The target is a metallophosphoesterase from a bacterium of candidate division NC10. Its binding site includes a helix carrying Q24, D25, L27 and E28, the loop from R31 to S35, a helix carrying L58, R60 and R61, and a patch around Y97.

Target sequence: MHRSEPDVETLFVGDVQGCALELQDLLEAARFDPSRHRLAFCGDLINRGPDSAGVLTLARRLHAMVVLGNHEVSLLAGKKTPSLDALREQLGESLPYWLRWLETLPLFVREDGFILVHAGIAPGKRPEECTREELTEIRMVDGRPWFESWRGPETVIFGHWAQRGKVDRPLCKGLDTGCVYGGRLTGLWWPRLEWVSVPARRRWFTKGEAAAR

The starting design is a 68-residue minibinder that meets this site with its second and third helices.

Starting sequence: MSVDVSGRPLEEVTEEELQGLSYKEALQAILAFQPAQFAAGNTDDEALSQEVIDGMRRWFEAQRRKAQ

Computed backbone of the complex, before any changes:
Amino acid sequence: MHRSEPDVETLFVGDVQGCALELQDLLEAARFDPSRHRLAFCGDLINRGPDSAGVLTLARRLHAMVVLGNHEVSLLAGKKTPSLDALREQLGESLPYWLRWLETLPLFVREDGFILVHAGIAPGKRPEECTREELTEIRMVDGRPWFESWRGPETVIFGHWAQRGKVDRPLCKGLDTGCVYGGRLTGLWWPRLEWVSVPARRRWFTKGEAAAR
Amino acid sequence: MSVDVSGRPLEEVTEEELQGLSYKEALQAILAFQPAQFAAGNTDDEALSQEVIDGMRRWFEAQRRKAQ
């Protein structure tokens, strides 16, 4: 029996990568209300952009559902890059708190109707059967996008693949529209499947810059 | 105590003051609060989130009343 009230709606958000200003722009554009709505991120909240600490704070204080992206996995593994080292310095005395929180986050979340994951699901596998690398890094398998093999029943909501951008297939929704690279920050309302996006305020990162730090 | 851009507790911020804030100003005011809670290892994350939930609920209510 269907009621007139909708189910609690979730705003899924693509790769933020430290773009805290664009995240606020997106929440405004979506009219996100934390007293009525859930917030969820498909990972890669941190690194490369100007304010990873701000993004972490927003995600935490807005009670967001978060899966780990490859940048969070790298931070937890102790990887040393100029941008991750700068993030560690920015967090300073709060770094242990954030590491403990990130360690609690899953590689995927499955709820009624959706699977949230950073990168995708290996063809022929269930998310539980995938490696961490598959869940956080996958793009192409045997010359094809991983999502061409997905048959449901859940809709997979994912990011990671900035060069491909938005994916809008019946059972696969790709949200990484390259915000940190000067593209857009993209969200998706679930279950009503309404897209919302805002432009990046500038090109925050160029891949060659990571090597120079 | 994280809602007030002037440092006042949330309950001291009037509806008229909330009506004067944009969405992002309200969000920033509610979030601007307390880096010390994370640095000191404070782990009452539900209370931290509840402050944001309550503050934004009040802001949305204030905007609806402003529109009337």

All structures and binding effects here are computed estimates, which only experiment could confirm. Each step edits the best design so far, called the template, and is compared with it.

## Step 1: S2Y

Carrying S2Y, the binder is predicted to bind about as before. Position 2 lies in a loop, where neither serine nor tyrosine makes steady contact with the target. The template stands.

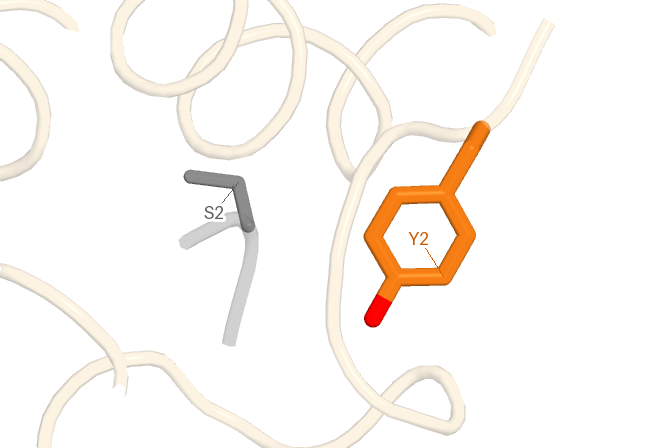
S2Y, with the old binder laid onto the new pose and no target residue near enough to draw; close-ups show old side chains gray, new ones orange and target residues blue. Dashes in these pictures mark polar contacts in a single prediction; the discussion ignores those that don't recur across predictions.

## Step 2: Y23R, I30Q, L31V, D45F

With Y23R, I30Q, L31V and D45F included, the binder is expected to fall far short of the template. No reliable pose emerges. In the template, binder Y23 rests against target L27, E28 and F32, binder L31 against target L58 and R61, and binder D45 forms a salt bridge with target R60. The backbone of binder I30 hydrogen-bonds to target R61. Both packing and charge pairing are plausibly disrupted, but no single edit can be blamed.

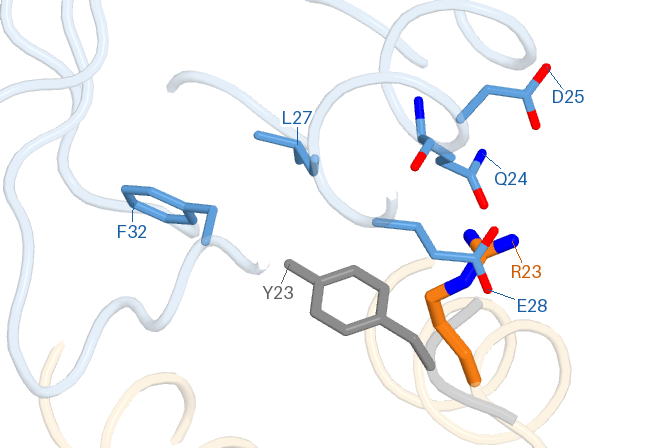
Y23R, laid onto the earlier pose, with target Q24, D25, L27, E28 and F32.

## Step 3: L31F

L31F probably leaves predicted binding about as tight. In helix 2, the phenylalanine keeps the leucine's contacts with target L58 and R61 and also reaches L62. The patch seems to have room for a larger hydrophobic group without rewarding it, and leucine stays.

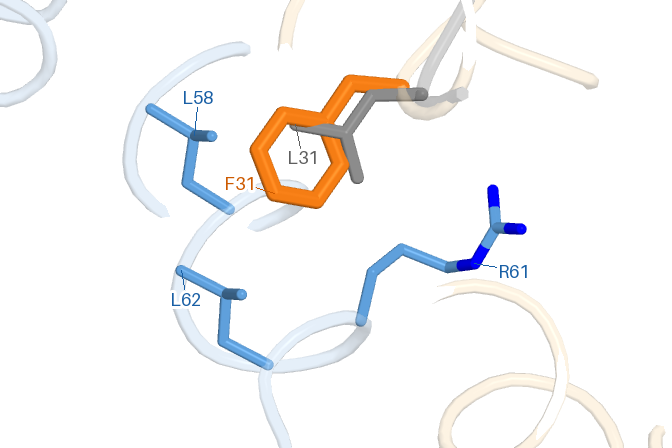
L31F with target L58, R61 and L62.

## Step 4: Y23Q, L27R, F33M, E51D

Evaluated together, Y23Q, L27R, F33M and E51D hurt predicted binding badly. The complex cannot be modelled with confidence. The edits remove the binder's ring at 23, put a charge where binder L27 met target L58, and shorten the acid that paired with target R61; binder F33 only grazed that arginine. Polar groups may suit the hydrophobic contacts poorly, though the effects cannot be separated.

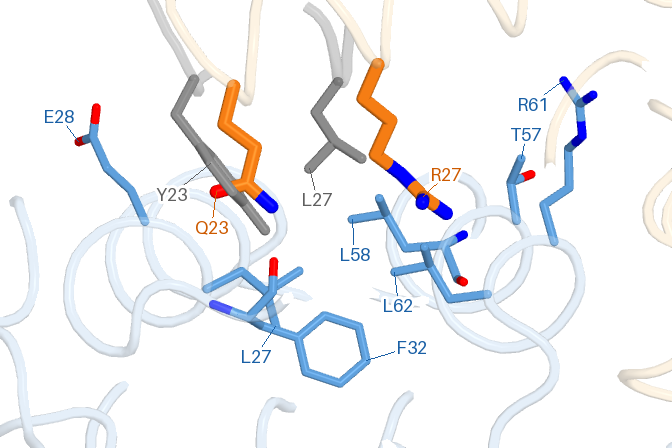
Y23Q and L27R, laid onto the earlier pose, with target L27, E28, F32, L58 and R61.

## Step 5: K24W, S49Q, I53L, R57N

For the binder carrying K24W, S49Q, I53L and R57N, predicted association is strongly disfavored relative to the template. Its placement is uncertain. Tryptophan cannot replace the salt bridges from binder K24 to target D25 and E28, which is one possible cause. The other edits alter helix 3, where binder S49 hydrogen-bonds to the backbone of target R60, and binder I53 and R57 lie against the target loop at S35.

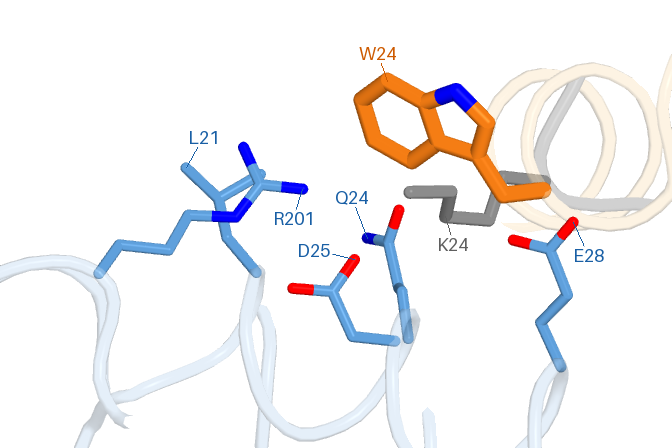
K24W with target L21, Q24, D25, E28 and R201.

## Step 6: Y23I

Carrying Y23I, the binder is predicted to bind far less readily. The tyrosine in helix 2 covers target L27, E28 and F32 and hydrogen-bonds to the F32 backbone, whereas isoleucine touches only E28. A backbone hydrogen bond from binder L48 to target R61 also disappears. Hydrophobicity alone is evidently not enough, perhaps because a short, branched side chain cannot span this surface.

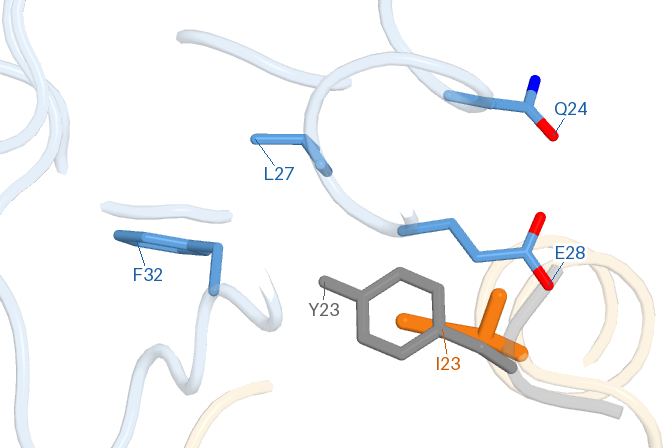
Y23I with target Q24, L27, E28 and F32.

## Step 7: L27G, F33A, A39N, F60W

As long as L27G, F33A, A39N and F60W are included, the binder is expected to underperform the template by a wide margin. No dependable pose is found. Glycine removes the side chain that met target L58 and may weaken helix 2, while tryptophan enlarges the ring lying on target R31, F32 and D33. Binder F33 and A39 had only marginal contacts. Which edit matters is unresolved.

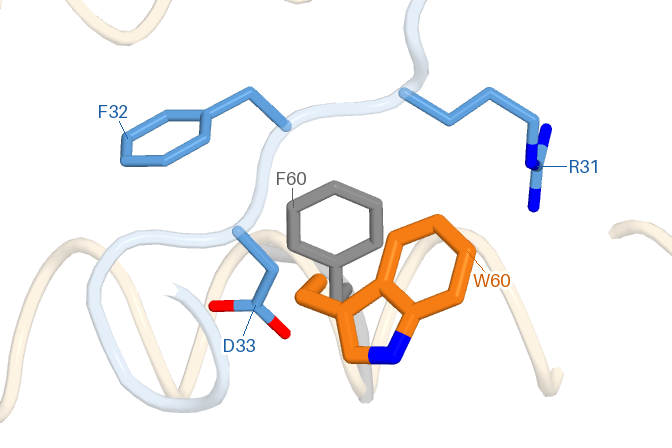
F60W, laid onto the earlier pose, with target R31, F32 and D33.

## Step 8: Y23M, Q34N, F38M, S49N

Y23M, Q34N, F38M and S49N probably leave modelled binding about as tight. Binder M23 loses the tyrosine's hydrogen bond but still reaches target L27, E28 and F32, which suggests that reach matters more than the hydroxyl. Binder M38 gives up packing against target Y97 and W98 and, like binder N34, merely brushes target R61, while binder N49 gains a hydrogen bond to it. Gains and losses may cancel, and the template is unchanged.

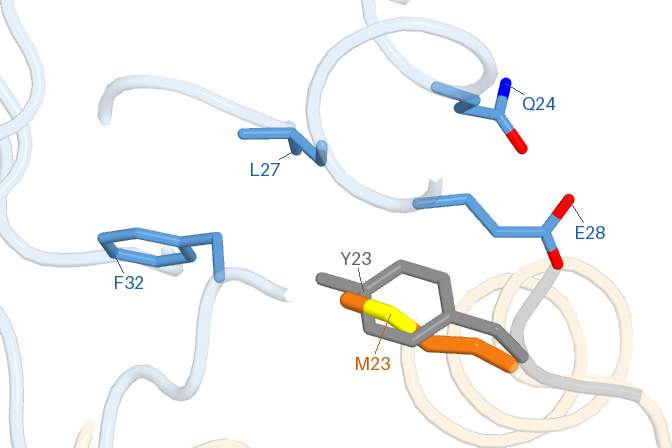
Y23M with target Q24, L27, E28 and F32.

## Step 9: F33Y, L48M

When evaluated, F33Y and L48M neither help nor hurt predicted binding appreciably. Binder position 33 loses its faint contact with target R61. In helix 3, binder M48 keeps the backbone hydrogen bond to that arginine and adds some packing. These small changes are not carried forward.

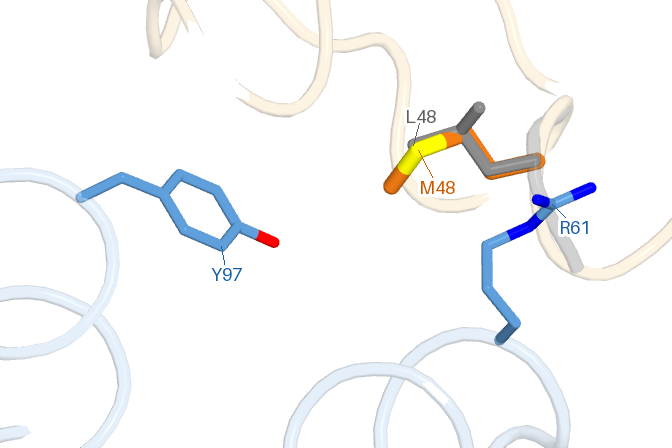
L48M with target R61 and Y97.

## Step 10: A39L, F60R

For the binder carrying A39L and F60R, computed association is disfavored relative to the template. Position 39 stays at the fringe of the interface. Binder R60 trades the ring's packing on target R31, F32 and D33 for a salt bridge to D33 and a hydrogen bond to S35, and comes close to the like charge of target R36. The polar gains may not repay the lost packing, although this edit is not tested alone.

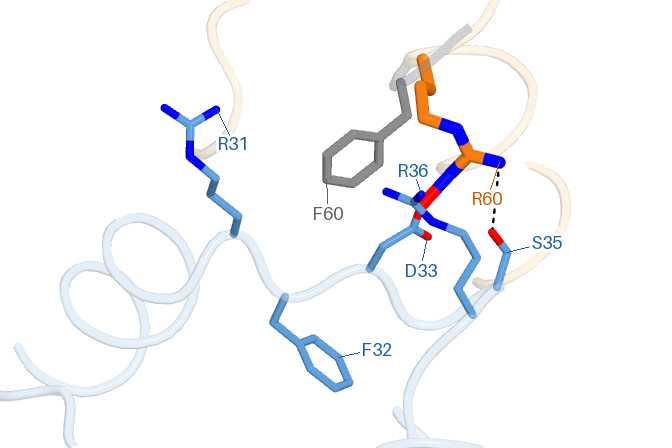
F60R with target R31, F32, D33, S35 and R36.

## Step 11: F38L

Carrying F38L, the binder is predicted to bind more readily. The phenylalanine in helix 2 touched target R61, Y97 and W98, and leucine retains only Y97. However, binder D45 gains a salt bridge to target R61 and packing against Y97, and binder S49 now leans on R61. In this setting, the smaller side chain may let its neighbors settle more favorably. The variant becomes the template.

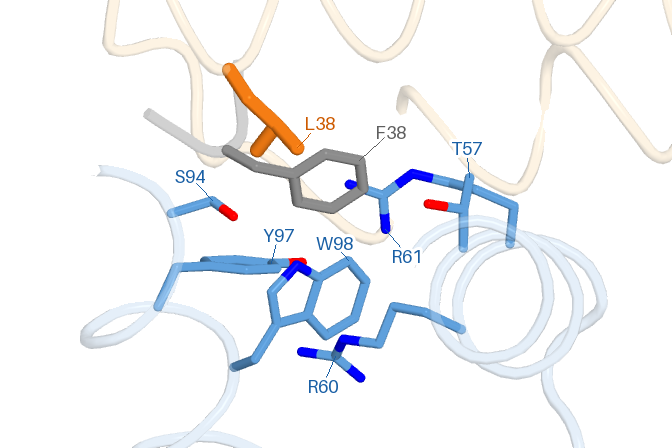
F38L with target T57, R60, R61, S94, Y97 and W98.

## Step 12: D45K

As long as D45K is included, the binder is expected to underperform the template. The aspartate in helix 3 pairs with target R60 and R61 and hydrogen-bonds to target Y97, whereas lysine makes no lasting contact. Binder Q34 also loses its hydrogen bond to target R61. A positive charge is presumably unwelcome beside these arginines.

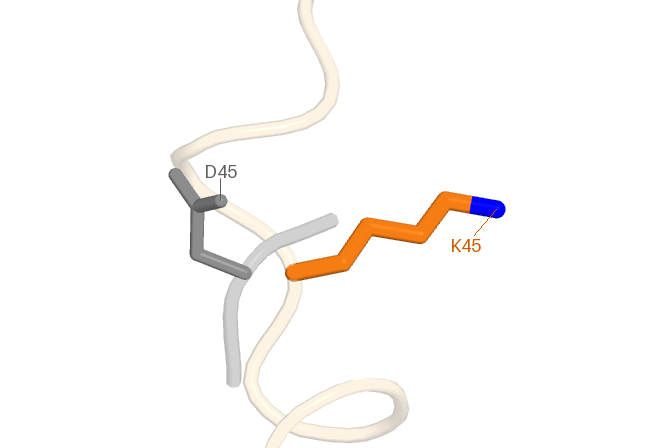
D45K, with the old binder laid onto the new pose and no target residue near enough to draw.

## Step 13: Q34D

Q34D probably leaves the binder binding less tightly, according to the prediction. The glutamine in helix 2 packs and hydrogen-bonds against target R61. Aspartate offers a complementary charge but does not engage the target here, and binder D45 loses its own salt bridge to R61. An acid near an arginine apparently needs suitable geometry to help. The edit is not kept.

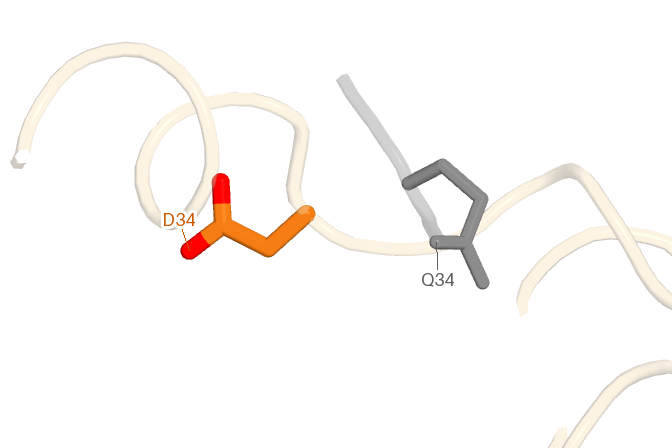
Q34D, with the old binder laid onto the new pose and no target residue near enough to draw.

## Step 14: K24E, F60L

On evaluation, K24E and F60L hurt predicted binding severely. The pose shifts. Binder E24 gains a salt bridge to target R201, but forfeits those to D25 and E28 and sits near the like charge of D25. Binder L60 touches only target D33, less than the ring did. Either change could explain the decline.

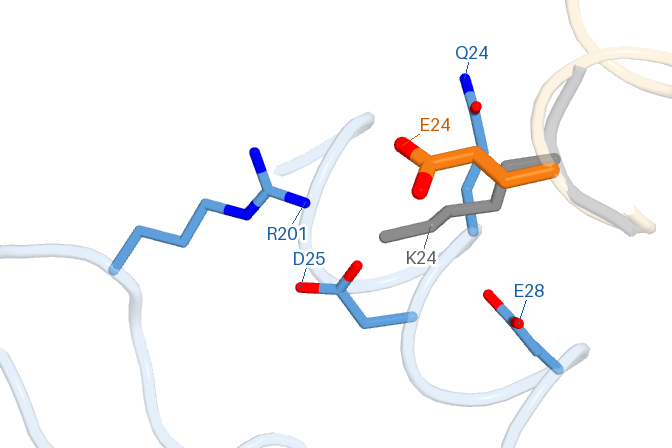
K24E with target Q24, D25, E28 and R201.

## Step 15: Y23F, T43V

For the binder carrying Y23F and T43V, predicted association is on par with the template. Binder F23 loses contact with target F32, including the hydrogen bond, but still covers L27 and E28. Binder V43, in a loop, adds packing against target Y97. The hydroxyl at 23 again looks dispensable, unless the valine compensates. Neither edit is retained.

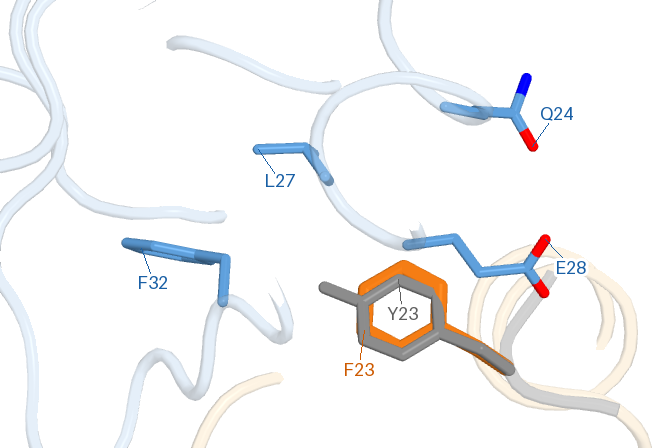
Y23F with target Q24, L27, E28 and F32.

## Step 16: D4S, Q34D, P35R, L38F

Carrying D4S, Q34D, P35R and L38F, the binder is predicted to bind more readily. Binder D34 now forms the salt bridge to target R61 that it failed to make alone, and the restored F38 lies against target S94 as well as Y97. Positions 4 and 35 make no steady target contact before or after. Removing a proline from helix 2 might reposition its neighbors, but no edit can be credited individually. All four enter the template.

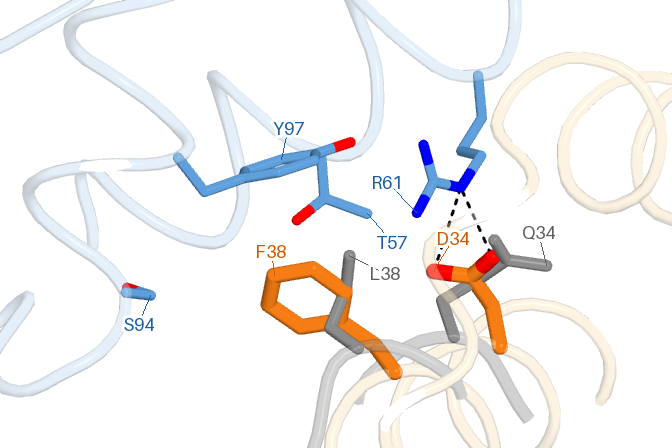
Q34D and L38F with target T57, R61, S94 and Y97.

## Step 17: Q28R, F38L, S49K, F60I

With Q28R, F38L, S49K and F60I included, the binder is expected to trail the template badly. Binder R28 loses the glutamine's hydrogen bond to target Q24, and binder K49 brings a positive charge close to target R60. Binder I60 keeps contact with target D33 but loses F32, while binder L38 exchanges target S94 for W98. Repulsion and lost packing may together outweigh any benefit from a leucine that helped earlier.

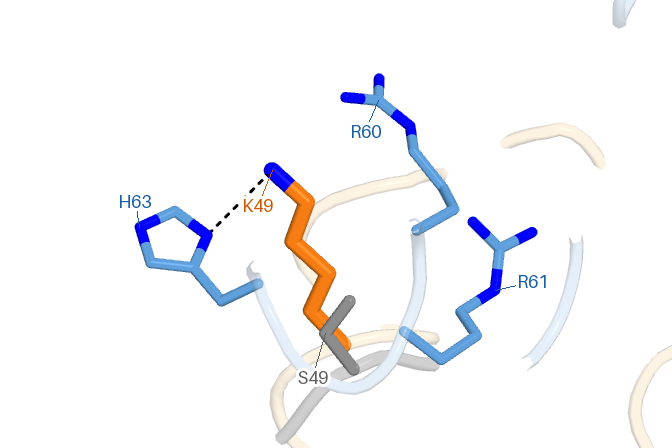
S49K with target R60, R61 and H63.

## Step 18: V52A, G55F

V52A and G55F probably leave the binder binding more tightly in the model. The edited positions, both in helix 3, do not explain this: alanine has less contact with target R61 than valine had, and position 55 makes no steady target contact. Elsewhere, binder Y23 gains a hydrogen bond to the backbone of target L27, and binder L31 reaches target G54. An indirect adjustment of the helices is possible. Both edits are kept.

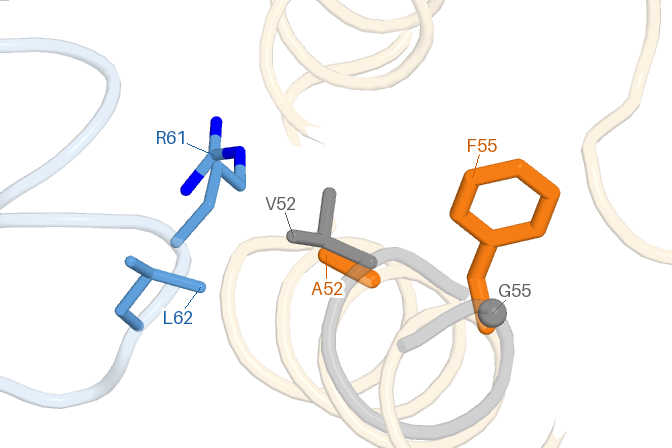
V52A and G55F with target R61 and L62.

## The resulting design

The best design overall carries D4S, Q34D, P35R, V52A and G55F, with position 38 back at phenylalanine. It is predicted to bind far better than the start, and its interface is modelled with confidence.

Final sequence: MSVSVSGRPLEEVTEEELQGLSYKEALQAILAFDRAQFAAGNTDDEALSQEAIDFMRRWFEAQRRKAQ

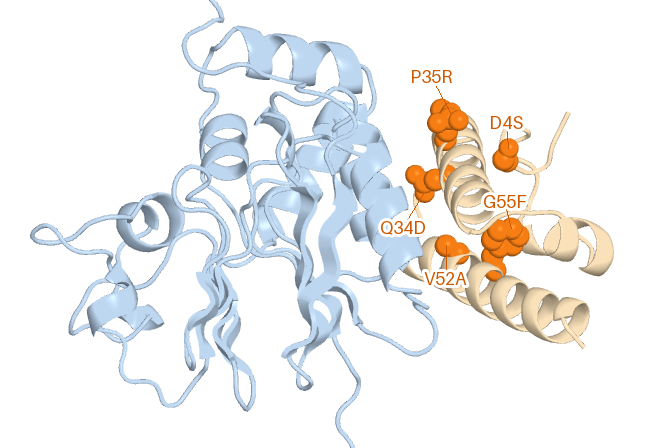
The final complex, with the target pale blue, the binder pale orange and side chains that differ from the start as orange spheres.

The predictions favor a binder that combines hydrophobic packing with matched charges. Position 23 needs a side chain that spans target L27 and E28: tyrosine serves, methionine and phenylalanine are tolerated alongside other edits, and isoleucine is strongly disfavored. Position 31 accepts leucine or phenylalanine against target L58. Position 38 suits either of these beside target Y97, with the preference apparently depending on its neighbors. Phenylalanine is the safest choice at 60, against the target loop at F32, although its replacements are only tested in combination.

Target R60 and R61 favor aspartate at binder position 45. Aspartate at 34 is favored only in a setting where it reaches R61, and lysine at 24 complements target D25 and E28. The predictions argue against placing positive charges near the target's arginine pair, reversing the charge at 24, or replacing hydrophobic contacts with charged groups.